# Nanobody design review: Arabinose O-acetyltransferase

Target, Arabinose O-acetyltransferase: MIKSEKAKMIAGELFNVYDPELVGERAIARQQVEAFNQLGETNPHKSQQIIKRLFGATGDKIEVHATFRCDYGYNLFVGEDFFANYDCVILDVAPIKIGKHCLLGPKVQIYSVNHPDDPQLRRNGAMGIGKSVNLGDDLWVGGGAIICPGVTLGNNVIVAAGSVVTKSFGDNVVVGGNPARVIREL

Starting nanobody, numbered sequentially: DVQLVESGGGLVQPGGSLRLSCAASGDTSRIKRMGWYRQAPGKQRELVATILDEDFTIYADSVKGRFTISRDNAKNTVYLQMNSLRPEDTAVYYCNALYKEDRYGRGFYWGQGTLVTVSS

Here is the predicted structure of the unmutated complex.
Amino acid sequence: MIKSEKAKMIAGELFNVYDPELVGERAIARQQVEAFNQLGETNPHKSQQIIKRLFGATGDKIEVHATFRCDYGYNLFVGEDFFANYDCVILDVAPIKIGKHCLLGPKVQIYSVNHPDDPQLRRNGAMGIGKSVNLGDDLWVGGGAIICPGVTLGNNVIVAAGSVVTKSFGDNVVVGGNPARVIREL
Amino acid sequence: DVQLVESGGGLVQPGGSLRLSCAASGDTSRIKRMGWYRQAPGKQRELVATILDEDFTIYADSVKGRFTISRDNAKNTVYLQMNSLRPEDTAVYYCNALYKEDRYGRGFYWGQGTLVTVSS
Repeated sequence: MIKSEKAKMIAGELFNVYDPELVGERAIARQQVEAFNQLGETNPHKSQQIIKRLFGATGDKIEVHATFRCDYGYNLFVGEDFFANYDCVILDVAPIKIGKHCLLGPKVQIYSVNHPDDPQLRRNGAMGIGKSVNLGDDLWVGGGAIICPGVTLGNNVIVAAGSVVTKSFGDNVVVGGNPARVIREL
Repeated sequence: DVQLVESGGGLVQPGGSLRLSCAASGDTSRIKRMGWYRQAPGKQRELVATILDEDFTIYADSVKGRFTISRDNAKNTVYLQMNSLRPEDTAVYYCNALYKEDRYGRGFYWGQGTLVTVSS
């Protein structure tokens, strides 16, 4: 049985970004994202219904402010009481799991996709490789921070604004800088 | 789990019409969207149409204006009305449902496919 490009993407294997099924899946997410962003503050009940339908999982209480962008939506799983401020971008090519009571500042970026080092693989089908991101409960990510593919953060982690998180960190820390490191314990 | 059963495929002349149906059964309360994909001989599977609700439908450019997706919520059934059919619409048409995934559940279900052949 030949593995589909979608199956490779989800499994973290090298996959073809221009596969027609994947192009269609991103188009579905894009239209939902555009509808959400157009509604903005004018119809909060409908806009939050779009988010609940778009994300793979949410809790009952969720607050996402326009604008928001993602690749698929269905690979993004957030826990109860999730908050994302303006202009967050979450590239959910591989699963991105975020715990309960998490706060994202404005312009936070979370990536679960890389491209190969070899430029021929990038040229030939814009090949990608997924690396999941797992974020614990009670997270606060400062505005403008970037969380890179493959990162795991524990519970009660604060990411200082503007930081670039390239490594995993355990519970009860403040991390910051580019690349981010532990600033202090909580 | 969810089962999807397609029907309504067949042979039709160019310019003709067909109506496909996809009935969902099982634990349908967790379905987030339903839609249609197709795979022509020698080609990769591609999106045809998807429906989230009556006001939010998505069509591939190649079928816009000719195909209409609709949903009967009481029957957990989606339909694809295909008008002005062309030979390039020949394909196996698959129903797809996106199921609400938990950390350990399945995300996507596919029907068995129904063949549509458009030829003189």

None of these binders has been made or assayed, so all structures and outcomes are computed predictions.

## I58V

The first mutant shortens I58, a CDR2 residue that rests against the target's helical residues I28 and Q31. The change is predicted to strengthen binding and is carried forward. Valine touches the same residues, so the contacts do not explain the gain, though a smaller branched side chain may fit the helix more easily.

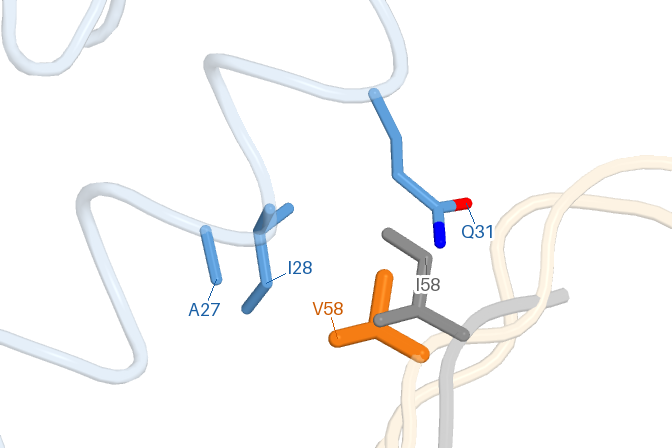
I58V beside target A27, I28 and Q31, with the old side chain gray, the new one orange and the target's residues blue. In every panel, a dashed line is a polar contact in that particular model; some don't hold up in repeat predictions, and the text doesn't count them.

## R103E and R106Y

In CDR3, R103 has no stable partner, while R106 lies against target Y74 and F77 and hydrogen-bonds to N75. With both replaced, the modelled interface improves, and the pair joins I58V in the best design so far.

Y106 keeps the aromatic neighbors and adds packing and a backbone hydrogen bond at target G56, while E103 only grazes F77. Binder K32 trades its bond to the G56 backbone for one to the backbone of target R53. A tyrosine ring plausibly suits this aromatic patch, but neither change is tested alone.

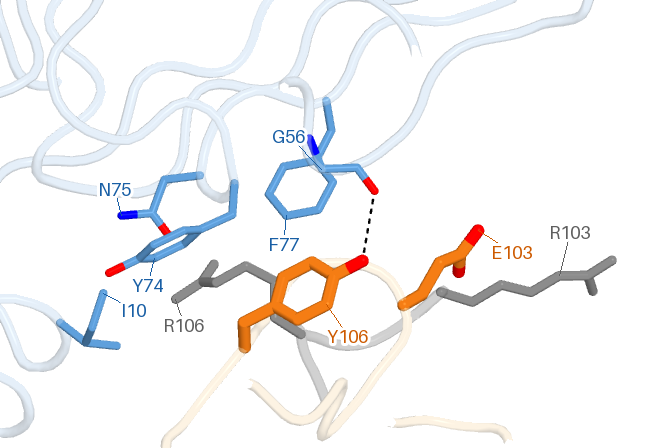
R106Y and R103E near target G56, Y74, N75 and F77.

## L52V and F108W

L52 in CDR2 touches target Q32, and F108 in CDR3 lies against target K6 and E25. Shrinking the first and enlarging the second is computed to be strongly unfavorable, and neither is kept. V52 contacts target I28 in place of Q32, and W108 adds target Y74. The shorter reach of valine or crowding by tryptophan could be responsible.

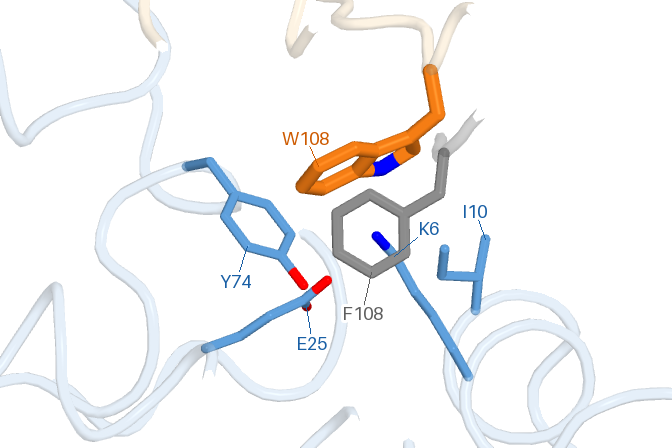
F108W with target K6, I10, E25 and Y74.

## Y104I

The ring of Y104 in CDR3 sits against target F77 and K97. The isoleucine mutant underperforms in silico, so tyrosine stays. I104 still meets K97 but loses F77, which suggests that contact between the aromatic rings is useful.

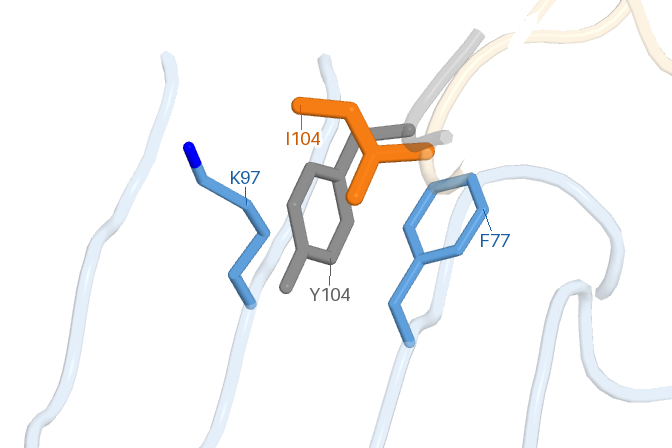
Y104I beside target F77 and K97.

## L98I

L98 in CDR3 leans on target Y74. Exchanging it for its isomer is predicted to weaken binding greatly, and leucine is retained. I98 still touches Y74, but binder K32 loses its hydrogen bond to the target's R53 backbone, while framework Y37 gains one to the backbone of target E25. Branching closer to the main chain may shift how the nanobody sits.

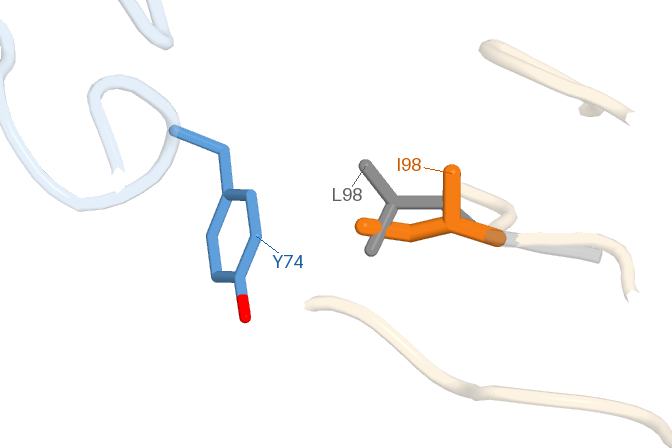
L98I next to target Y74.

## F56M and F108H

F56 in CDR2 spans target Q31, Q32 and A35, and binder F108 contacts target K6 and E25. Predicted binding is essentially unchanged by this pair, which is not adopted. M56 holds only Q32, whereas H108 keeps its packing and adds hydrogen bonds to K6 and E25. A loss and a gain may cancel, or both changes may matter little.

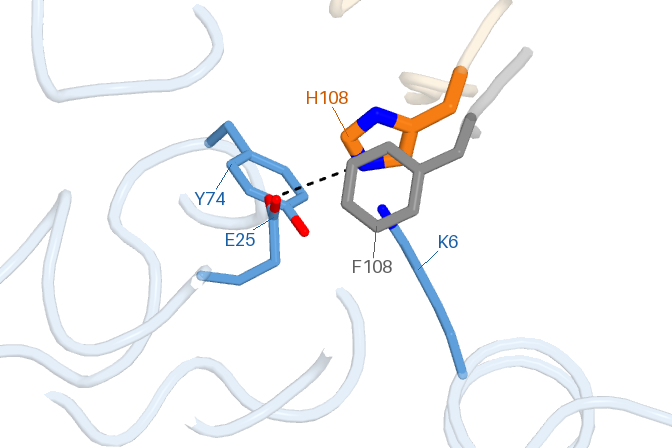
F108H among target K6, E25 and Y74.

## F56P and Y104R

This mutant replaces the F56 ring on target Q31, Q32 and A35, and the Y104 ring on target F77 and K97. The modelled interface deteriorates sharply, and both rings stay. The complex has no reliable predicted arrangement from which to read contacts. Proline could distort CDR2 and arginine could repel K97, but both ideas are conjecture.

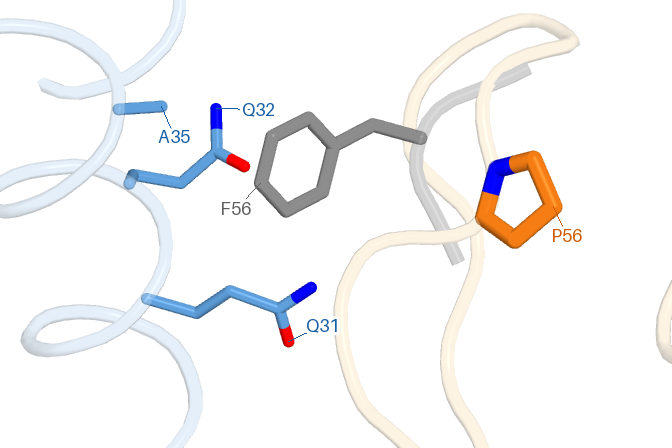
F56P with target Q31, Q32 and A35.

## K32F

K32 in CDR1 hydrogen-bonds to the target backbone at R53 and F55. Phenylalanine here is predicted to diminish binding severely and is dropped. The ring settles against target Y74 and cannot make those bonds. Since this is the only change, the lysine's amino group appears to be an anchor that the added packing cannot replace.

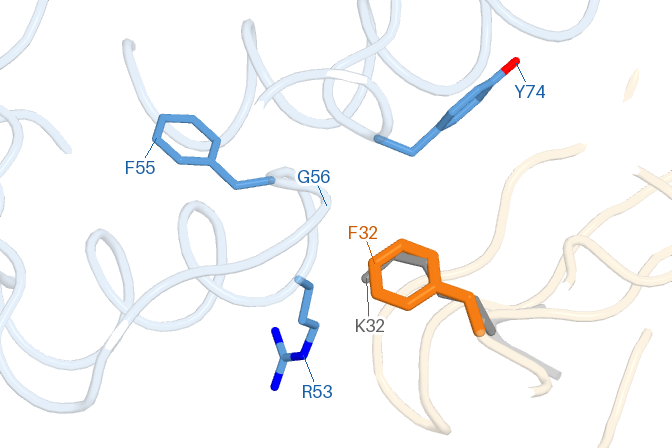
K32F near target R53, F55, G56 and Y74.

## L52F and V58M

Two CDR2 residues grow: L52, which touches target Q32, and V58, which touches target I28 and Q31. The mutant underperforms the best design so far in silico and is set aside. F52 reaches target I28, Q32 and R53, while M58 swaps I28 for Q32. Broader contact does not help here, perhaps because the extra bulk fits the helix poorly.

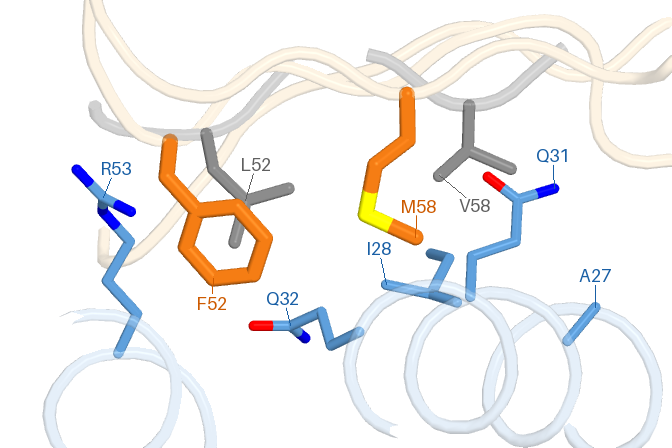
V58M and L52F along target I28, Q31, Q32 and R53.

## L98D and E103P

Within CDR3, L98 rests on target Y74 and E103 brushes target F77. Changing both is computed to be highly unfavorable, so neither goes forward. D98 has no lasting contact, and P103 just reaches target A57. Lost hydrophobic packing is a likely cause, given the sensitivity seen with L98I, though proline may also reshape the loop.

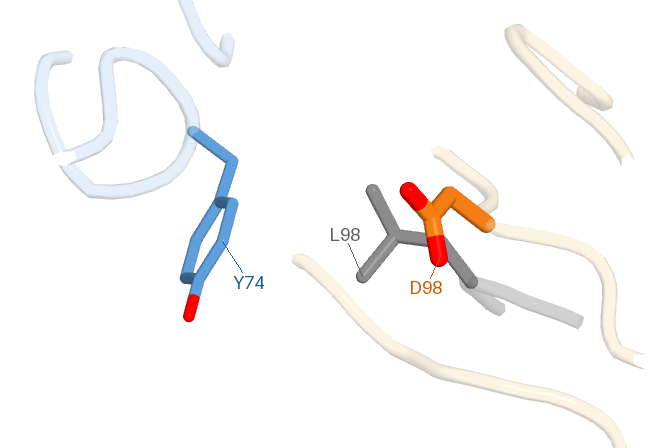
L98D with target Y74.

## T50S and F56T

In CDR2, T50 contacts target I28, and F56 covers target Q31, Q32 and A35. The smaller, polar pair is predicted to weaken binding and is discarded. S50 retains I28, while T56 gives up the ring's packing for a hydrogen bond to target R53. Framework Y37 also loses target E21. The new bond probably fails to repay the lost packing, although T50S may contribute.

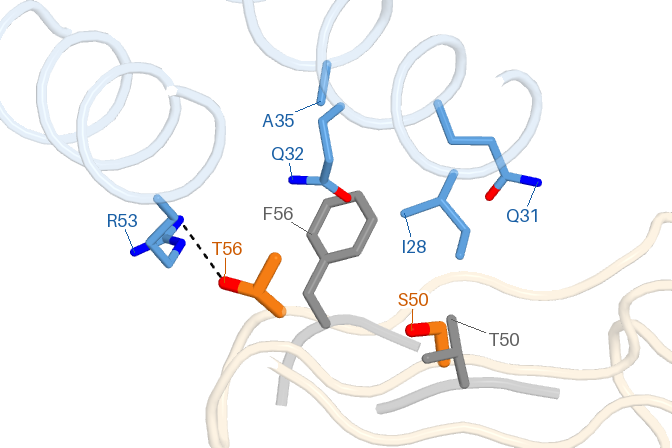
F56T and T50S near target I28, Q31, Q32, A35 and R53.

## R33Y and K100S

R33 in CDR1 forms a salt bridge with target E25 and lies on I28, while K100 in CDR3 skims target G56. The mutant performs about equally in silico, leaving the best design so far in place. Y33 keeps I28 without the salt bridge, and S100 remains marginal. The charge pair thus seems dispensable, at least in this combination.

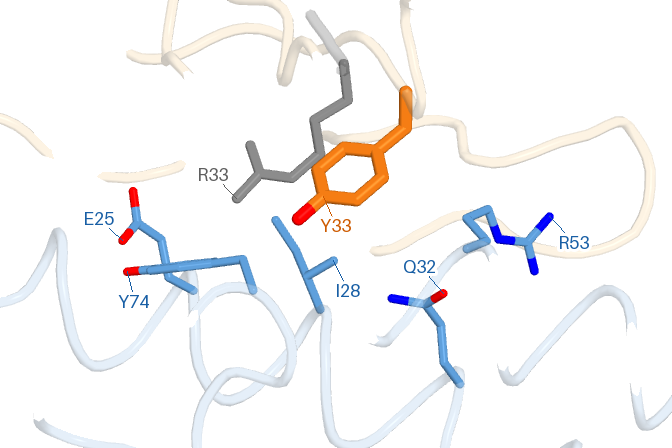
R33Y among target E25, I28, Q32, R53 and Y74.

## F56Y and Y104D

Binder F56, on target Q31, Q32 and A35, gains a hydroxyl, and binder Y104, on target F77 and K97, becomes acidic. Together the changes are predicted to diminish binding greatly and are rejected. The nanobody's placement is too uncertain to assign contacts. Aspartate could in principle pair with K97, but it offers little surface for F77.

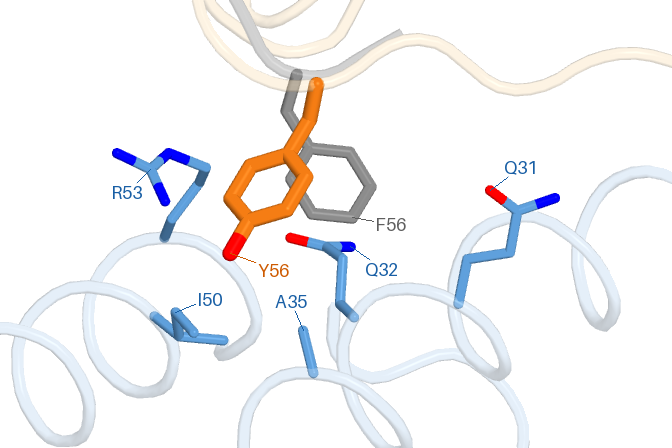
F56Y with target Q31, Q32, A35, I50 and R53.

## L52D and Y104F

This mutant puts a charge at L52, next to target Q32, and removes the hydroxyl from Y104, next to target F77 and K97. The modelled interface deteriorates, and neither change is kept. D52 forms a salt bridge with target R53, F104 preserves the ring's contacts, and binder Y37 leaves target E21. Suspicion falls more on the loss of leucine, though the pair cannot be separated.

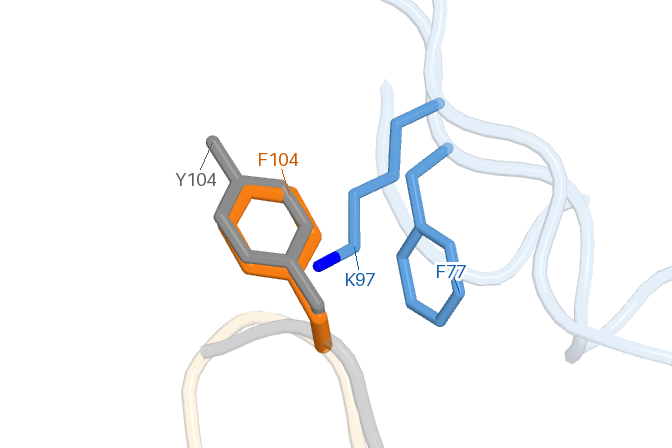
Y104F beside target F77 and K97.

## F56Y and Y104Q

Tyrosine again replaces F56 on target Q31, Q32 and A35, now with glutamine replacing Y104 on target F77 and K97. In silico the mutant underperforms by a wide margin and is dropped. Y56 touches only Q32, and Q104 hydrogen-bonds to K97 but loses F77. As with Y104I, holding K97 alone seems insufficient, and reduced packing in CDR2 may add to the cost.

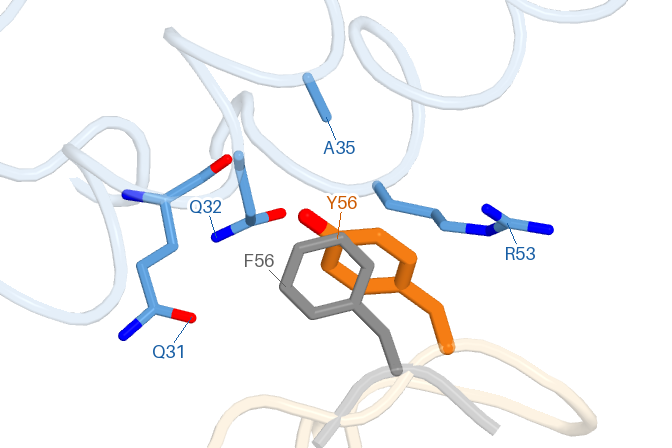
F56Y near target Q31, Q32, A35 and R53.

## T50M and Y106M

Methionine replaces both T50, which touches target I28, and Y106, which contacts target G56, Y74 and F77. The result is computed to be roughly neutral and is not carried forward. M50 stays on I28, while M106 keeps G56 and F77 without Y74 or the backbone hydrogen bond. Either nonpolar packing suffices at 106, or M50 offsets a loss.

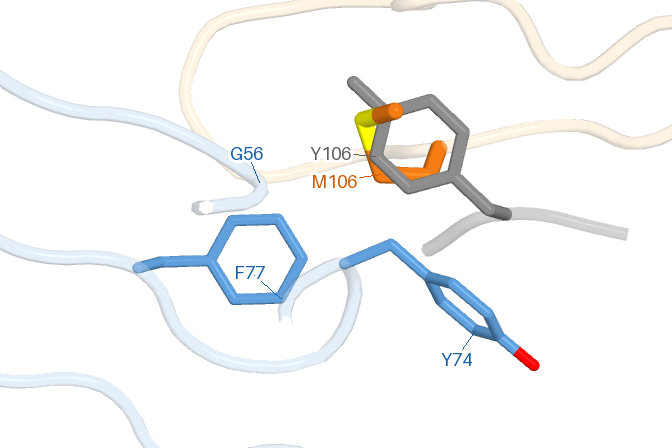
Y106M with target G56, Y74 and F77.

## V58Y and E103F

Aromatic rings replace V58, on target I28 and Q31, and E103, at the edge of target F77. This pair is predicted to weaken binding substantially and is not kept. No dependable binding geometry emerges, so contacts cannot explain the result. Crowding at 58 would be consistent with the valine and methionine mutants.

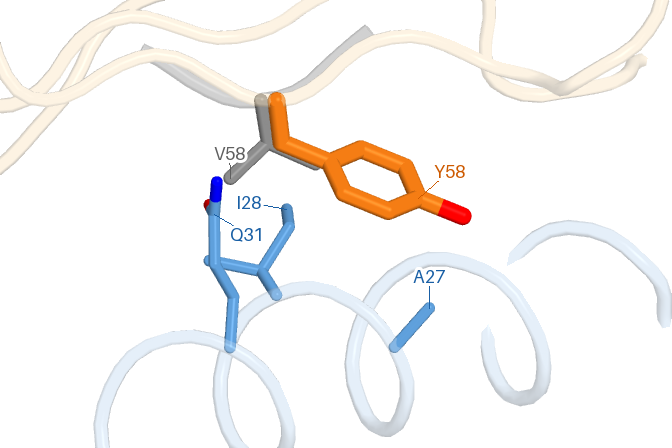
V58Y beside target A27, I28 and Q31.

## G105S and F108A

In CDR3, G105 lightly contacts target F77, and F108 lies against target K6 and E25. The two changes are predicted to boost binding greatly, and both are adopted.

S105 only grazes target I10 and F77, and A108 is similarly light on target K6 and E21. Framework Y37, however, moves its hydrogen bond from target E25 to the E21 backbone and gains packing on G24. Removing the ring may let the framework settle, or serine may steady the loop, and neither change can take sole credit.

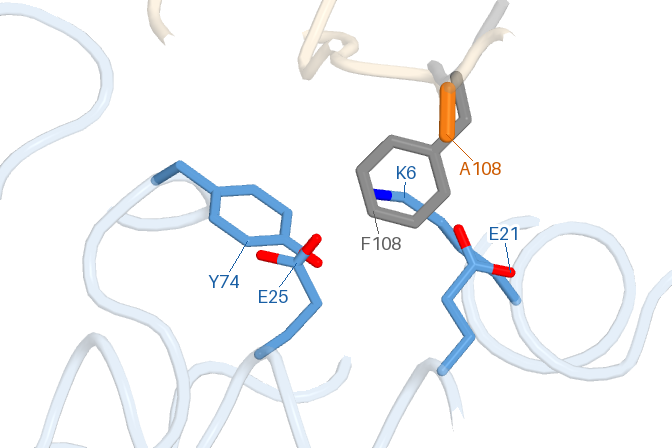
F108A among target K6, E21, E25 and Y74.

## I58V, R103E, G105S, R106Y and F108A together

This mutant is the best design overall. It far outperforms the starting nanobody in silico, and its interface is predicted with confidence.

Final sequence: DVQLVESGGGLVQPGGSLRLSCAASGDTSRIKRMGWYRQAPGKQRELVATILDEDFTVYADSVKGRFTISRDNAKNTVYLQMNSLRPEDTAVYYCNALYKEDEYSYGAYWGQGTLVTVSS

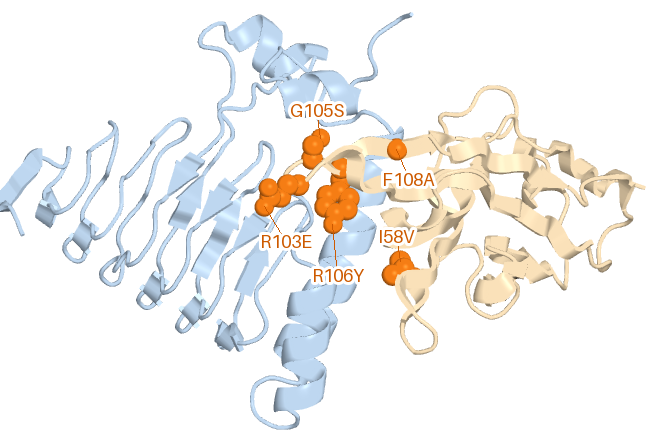
The final complex, with the target pale blue, the binder pale orange and side chains that differ from the start as orange spheres.

The predictions most clearly favor three binder residues tested by single changes: lysine at 32 to bond with the target's R53 and F55 backbone, leucine at 98 against target Y74, and an aromatic ring at 104 across target F77 and K97. Tyrosine at 106 suits the same aromatic patch, although methionine is tolerated alongside T50M.

Along the target helix from I28 to A35, the models favor nonpolar side chains of fitting size: L52, F56 and a small V58. Binder L47 and T50 cover I28, and binder D53 pairs with target R53. The salt bridge from binder R33 to target E25 appears replaceable. Alanine at 108 is favored together with serine at 105, with framework Y37 and W110 resting on target E21.

The predictions argue against losing the amino group at 32, altering the shape at 98 or giving up the ring at 104. Less directly, the paired changes argue against added bulk at 52, 58 or 108, and against trading CDR2 packing for a hydrogen bond or salt bridge to target R53.